Changing a minibinder against an ATP-binding cassette domain

The target, an ATP-binding cassette domain-containing protein from Coriobacteriia: MENPAFLPSRSGKENLELLASINNRIGSEQIEQVIAMVGLDPHDRRPFKKYSLGMKQRLGIAAAIMESPDIVLLDEPTNALDSSGVTMVKRVVAAQRARGATVVLTCHDREILYELADEVYAMAEGRIQSHMILKGAIKDANHA

The starting binder, 83 residues long: NEEEEDDFSVPFVIMRNKLPREELEELLIEAAEMRRSLRKLFRERRKREEEGGEEEEEFSRRSAIFEFAFDDKPVRFFGSDSQ

The binder's first strand, around residues 12–16, pairs with target strands at Val103–Leu105 and Asp118–Tyr121, while its third strand pairs with target Ile71–Asp75. A binder helix lies across these strands, and binder Phe59 and Phe78 reach the target helix bearing Gln57. All structures and shifts in binding here come from computation, not experiment. Each mutant is built on, and compared with, the best design so far, which I call the template.

1. With Lys73Pro/Val75Ile, the predicted interface is far worse than the template's. Both original side chains rest on target Ile71, with Val75 also touching target Leu73, but the mutant has no reliable pose. Proline lacks an amide hydrogen and may disturb the third strand, though the bulkier isoleucine could also contribute.

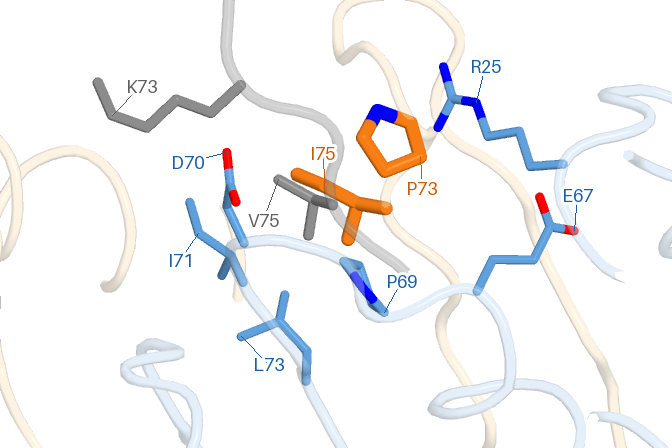
Lys73Pro/Val75Ile laid onto the template's pose near target Ile71 and Leu73, with old side chains gray, new ones orange and target residues blue. The close-ups each come from a single predicted structure, whose polar contacts are dashed; the text goes by what most predictions agree on, which may be fewer bonds.

2. Carrying Met15Trp/Ile29Leu, the binder is predicted to interact more weakly. Met15 nestles among target Val93, Val103, Leu105 and Leu116, whereas tryptophan only grazes target Asp118, and neighboring backbone hydrogen bonds disappear. Leu29 picks up target Arg127, but the rigid indole probably cannot fit where flexible methionine does.

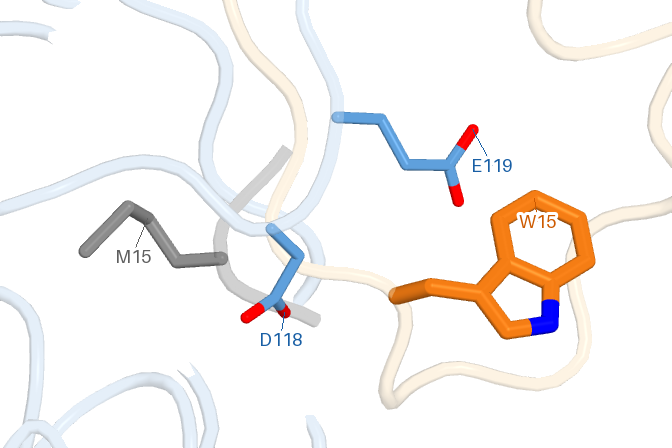
Met15Trp near target Asp118 and Glu119, with the old binder laid onto the new pose.

3. For Phe59Glu/Ile65Leu, computed binding worsens. Phe59 lies against target Phe6, Phe48, Leu53, Lys56 and Gln57; glutamate keeps only a salt bridge to that lysine. Leu65 trades target Phe6 for target Leu19. I suspect one exposed ion pair is poor compensation for a buried ring.

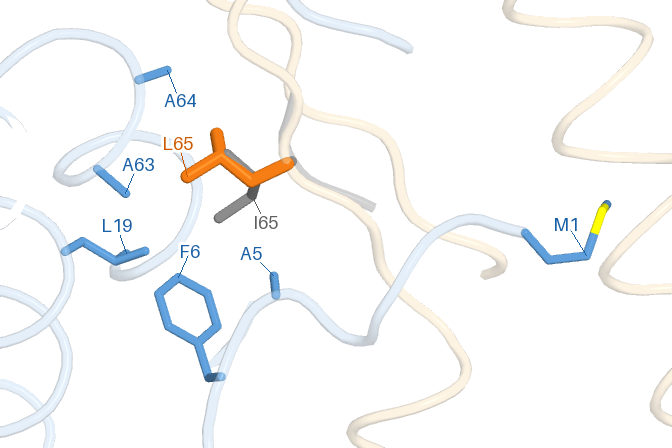
Ile65Leu beside target Ala5, Phe6, Leu19 and Ala63.

4. Leu19Ala/Leu27Val greatly hinders predicted binding, and the mutant cannot be placed with confidence. Both leucines cover target Ile71, and Leu27 also reaches target Leu73. Shortening them together plausibly leaves this hydrophobic patch underpacked.

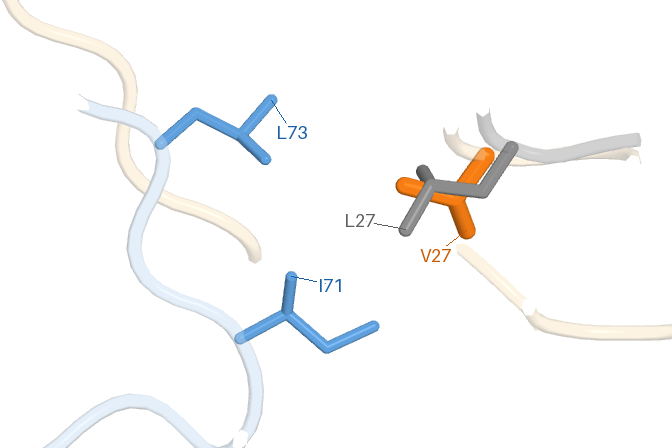
Leu27Val beside target Ile71 and Leu73.

5. Given Phe59Glu/Ile65Glu, the target is expected to find the binder a looser partner. Glu65 hydrogen-bonds to target Asn3 but leaves target Ala5 and Phe6, while Glu59 merely brushes target Lys56. Two mutants now share the loss of Phe59, making it the likelier cause.

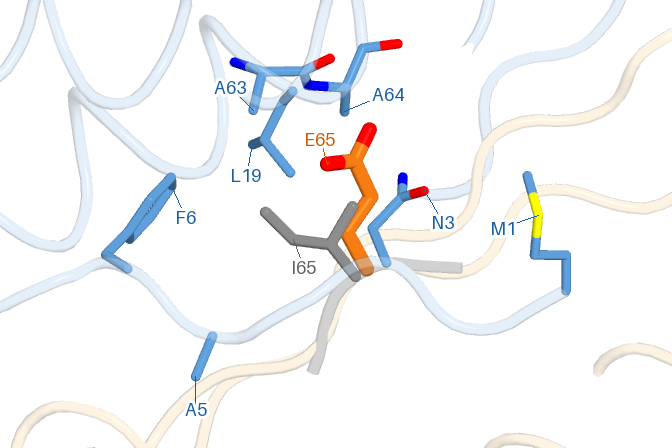
Ile65Glu near target Asn3, Ala5, Phe6 and Ala63.

6. The Phe8Leu/Val13Ala mutant outperforms the template in predicted binding. Leu8 largely gives up phenylalanine's packing on target Ala124 and Glu125. Ala13 loses target Leu113 but still touches target Leu105 and Ala117 and keeps its backbone bond, and binder Ala32 now meets target Met123. Smaller side chains may let the binder settle, though the contacts offer no clear explanation. This becomes the template.

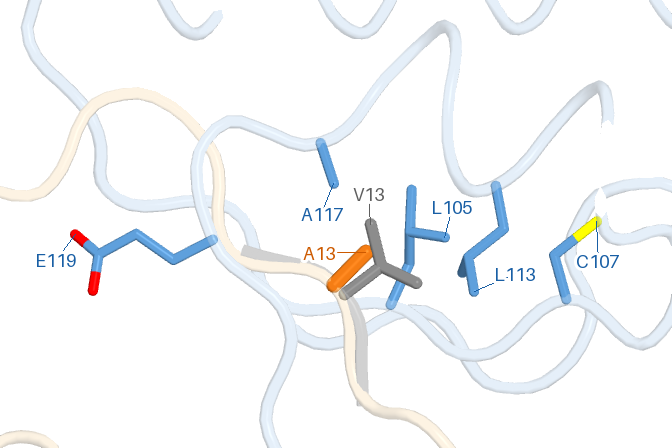
Val13Ala among target Leu105, Leu113 and Ala117.

7. With Ala31Arg/Asp81Asn, the interface is likely far worse, and no trustworthy pose emerges. In the template, Ala31 just reaches target Leu73 and Asp81 skims target Asn79. A long, charged arginine aimed at a hydrophobic surface seems the more disruptive change, but neither is tested alone.

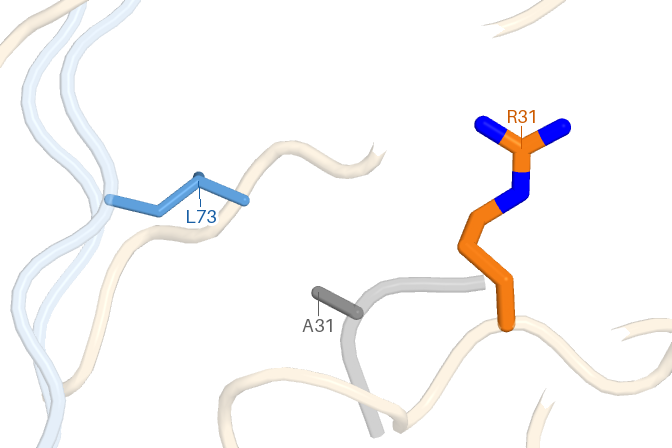
Ala31Arg near target Leu73, with the mutant laid onto the template's pose.

8. Carrying Phe12Asn/Asp81Pro, the binder forms a much weaker modelled interaction. Asn12 retains the backbone bond to target Tyr121 but loses the ring's packing on target Val104, Thr106 and Met123. Pro81 gains a backbone hydrogen bond to target Asn79, while binder Arg39 loses its salt bridge to target Asp75. Strand pairing seems to need hydrophobic cover, although both mutants altering Asp81 fare badly, so that position may matter too.

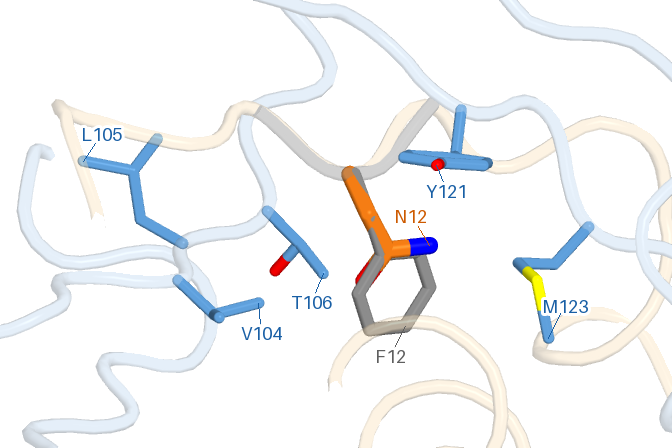
Phe12Asn beside target Val104, Thr106, Tyr121 and Met123.

9. For Ala13Val/Ser60Glu, predicted binding declines. Valine recovers its contact with target Leu113, and position 60 stays at the fringe, near target Ala5 and Phe6. The contacts do not explain the loss, but together with mutant 6 it hints that alanine suits position 13.

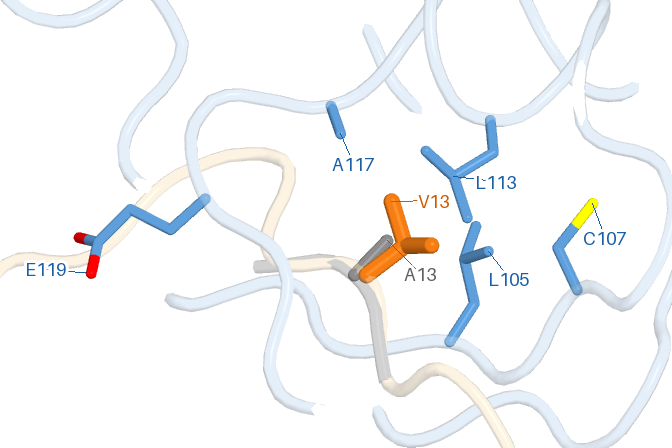
Ala13Val among target Leu105, Leu113 and Ala117.

10. Ile14Trp/Arg35Tyr severely hinders computed binding. Ile14 packs against target Val104, Glu119 and Tyr121 and makes backbone bonds to target Asp118 and Glu119; tryptophan keeps none of this. Tyr35 touches target Asp75 and Thr106 but cannot replace arginine's salt bridge to the aspartate. Crowding of the strand and loss of the charge could both contribute.

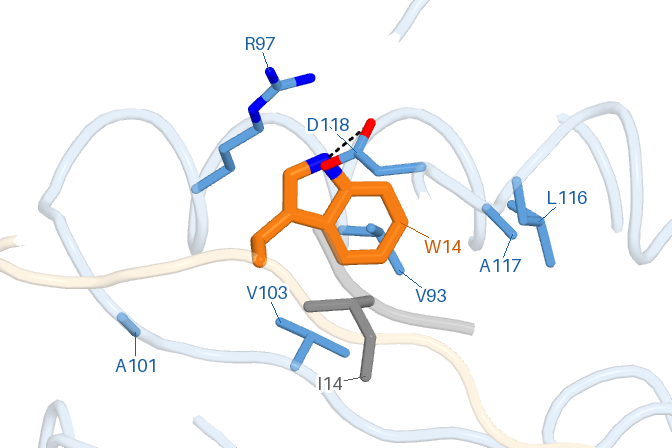
Ile14Trp near target Val103, Ala117 and Asp118, with the old binder laid onto the new pose.

11. With Val10Met/Arg16Phe engineered in, the target should find a tighter partner, according to the prediction. Methionine keeps valine's contact with target Thr106 and extends to target Glu76 and His108. Phe16 still lies against target Arg97, adds target Gly100 and makes a backbone bond to target Val103. Replacing an arginine beside another arginine may also relieve repulsion. Both changes enter the template.

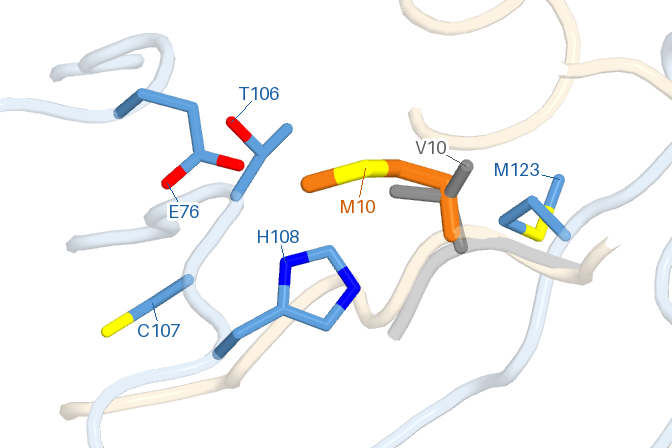
Val10Met beside target Glu76, Thr106 and His108.

12. The Phe12Tyr/Phe78Val mutant underperforms the template in modelled binding. Tyr12 preserves phenylalanine's contacts. Val78 keeps the strand pairing and touches target Gly60 and Ala64, but no longer reaches target Gln57, Ile61 or Leu74. That underfilled pocket is the more probable cause.

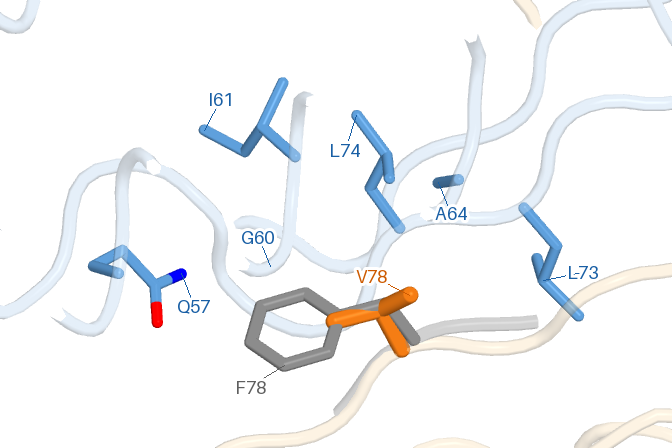
Phe78Val among target Gln57, Gly60, Ile61, Ala64 and Leu74.

13. With Phe59Tyr/Arg76Tyr, the predicted interface is much poorer. Tyr59 hydrogen-bonds to target Gln57 but leaves target Phe6. Tyr76 exchanges arginine's salt bridge to target Glu67 for hydrogen bonds to it and to target Asn23, and loses the backbone bond to target Ile71. The ring may strain the strand pairing, though the hydroxyl at 59 could also be unwelcome.

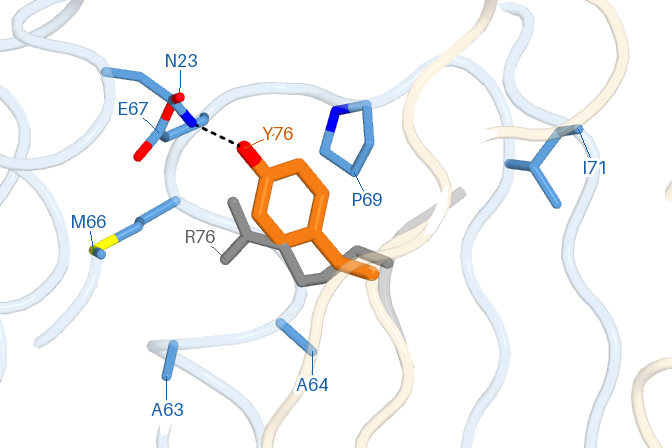
Arg76Tyr near target Asn23, Ala64, Glu67 and Ile71.

14. Carrying Phe66Leu/Arg76Ser, the binder is predicted to interact more strongly. Serine also gives up the salt bridge, so that bridge looks dispensable. It keeps the backbone bonds to target Ile71 and Leu73, hydrogen-bonds to the backbone of target Ala64, and removes a positive charge near target Arg25. Leu66 meets target Glu2 where phenylalanine had no stable contact, and binder Ile65 now pairs with target Asn3. Either change could be responsible, and both join the template.

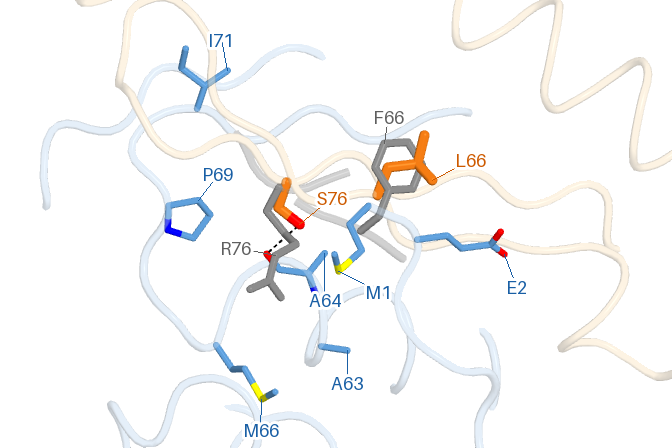
Arg76Ser and Phe66Leu with target Glu2, Ala64, Pro69 and Ile71.

15. For Ile14Val/Ile65His, computed binding holds about level. Valine reproduces isoleucine's packing and backbone bonds, suggesting that a compact, β-branched residue suffices at 14. His65 stays paired with target Asn3, adds a hydrogen bond to it, and trades target Gly60 for target Ala63. The template stays.

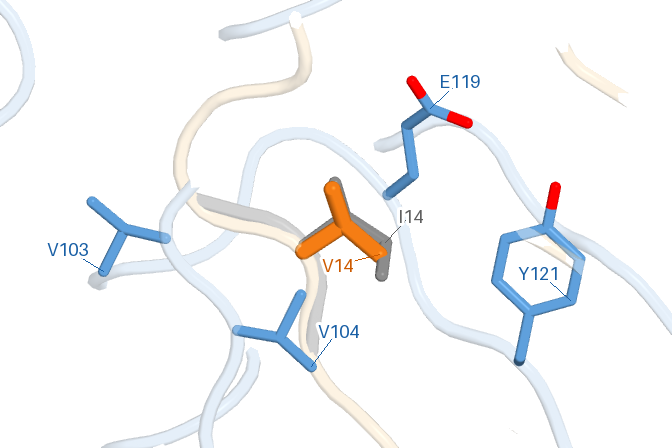
Ile14Val beside target Val104, Glu119 and Tyr121.

16. Met10Val/Met15Ile is roughly neutral for predicted binding. Ile15 makes all of methionine's contacts, so this pocket appears to accept another aliphatic residue. Val10 loses target His108 but regains a backbone bond to target Met123, which hints that Met10 is not essential. Again the template stays.

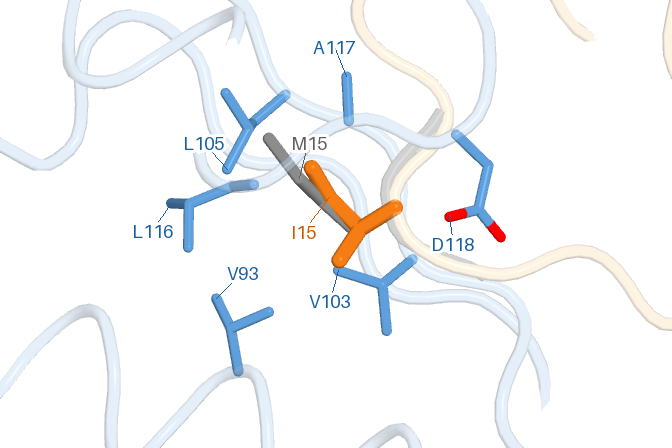
Met15Ile among target Val93, Val103, Leu105 and Leu116.

The best design is mutant 14, carrying Phe8Leu/Val10Met/Val13Ala/Arg16Phe/Phe66Leu/Arg76Ser. Its predicted binding is far better than the starting binder's, and its interface is modelled with confidence.

Its sequence: NEEEEDDLSMPFAIMFNKLPREELEELLIEAAEMRRSLRKLFRERRKREEEGGEEEEEFSRRSAILEFAFDDKPVSFFGSDSQ

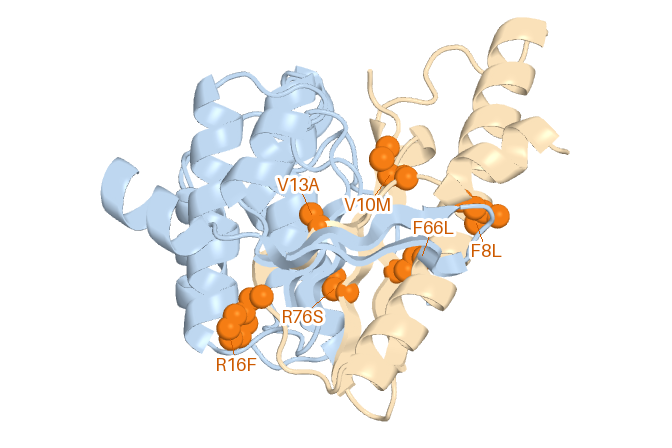
The final complex, with the target pale blue, the binder pale orange and side chains that differ from the start shown as orange spheres.

The predictions favor a binder that pairs its backbone with the target at binder positions 12–16 and 74–78 and covers those pairings with well-fitted hydrophobic side chains. Because the changes come in pairs, individual preferences remain inferences. Favored are an aromatic ring at 12, over target Val104 and Met123; isoleucine or valine at 14; methionine or isoleucine at 15; and phenylalanines at 59 and 78, against the helix bearing target Gln57. The best design also keeps leucines at 19 and 27 over target Ile71, and arginines at 35 and 39 facing target Asp75.

The predicted gains come with small residues at 13 and 76, phenylalanine at 16, leucine at 8 and 66, and methionine at 10, where valine may serve equally well. The predictions argue against tryptophan at 14 or 15, tyrosine at 76, proline at 73 and arginine at 31, and against trading the large hydrophobic anchors for short or polar side chains.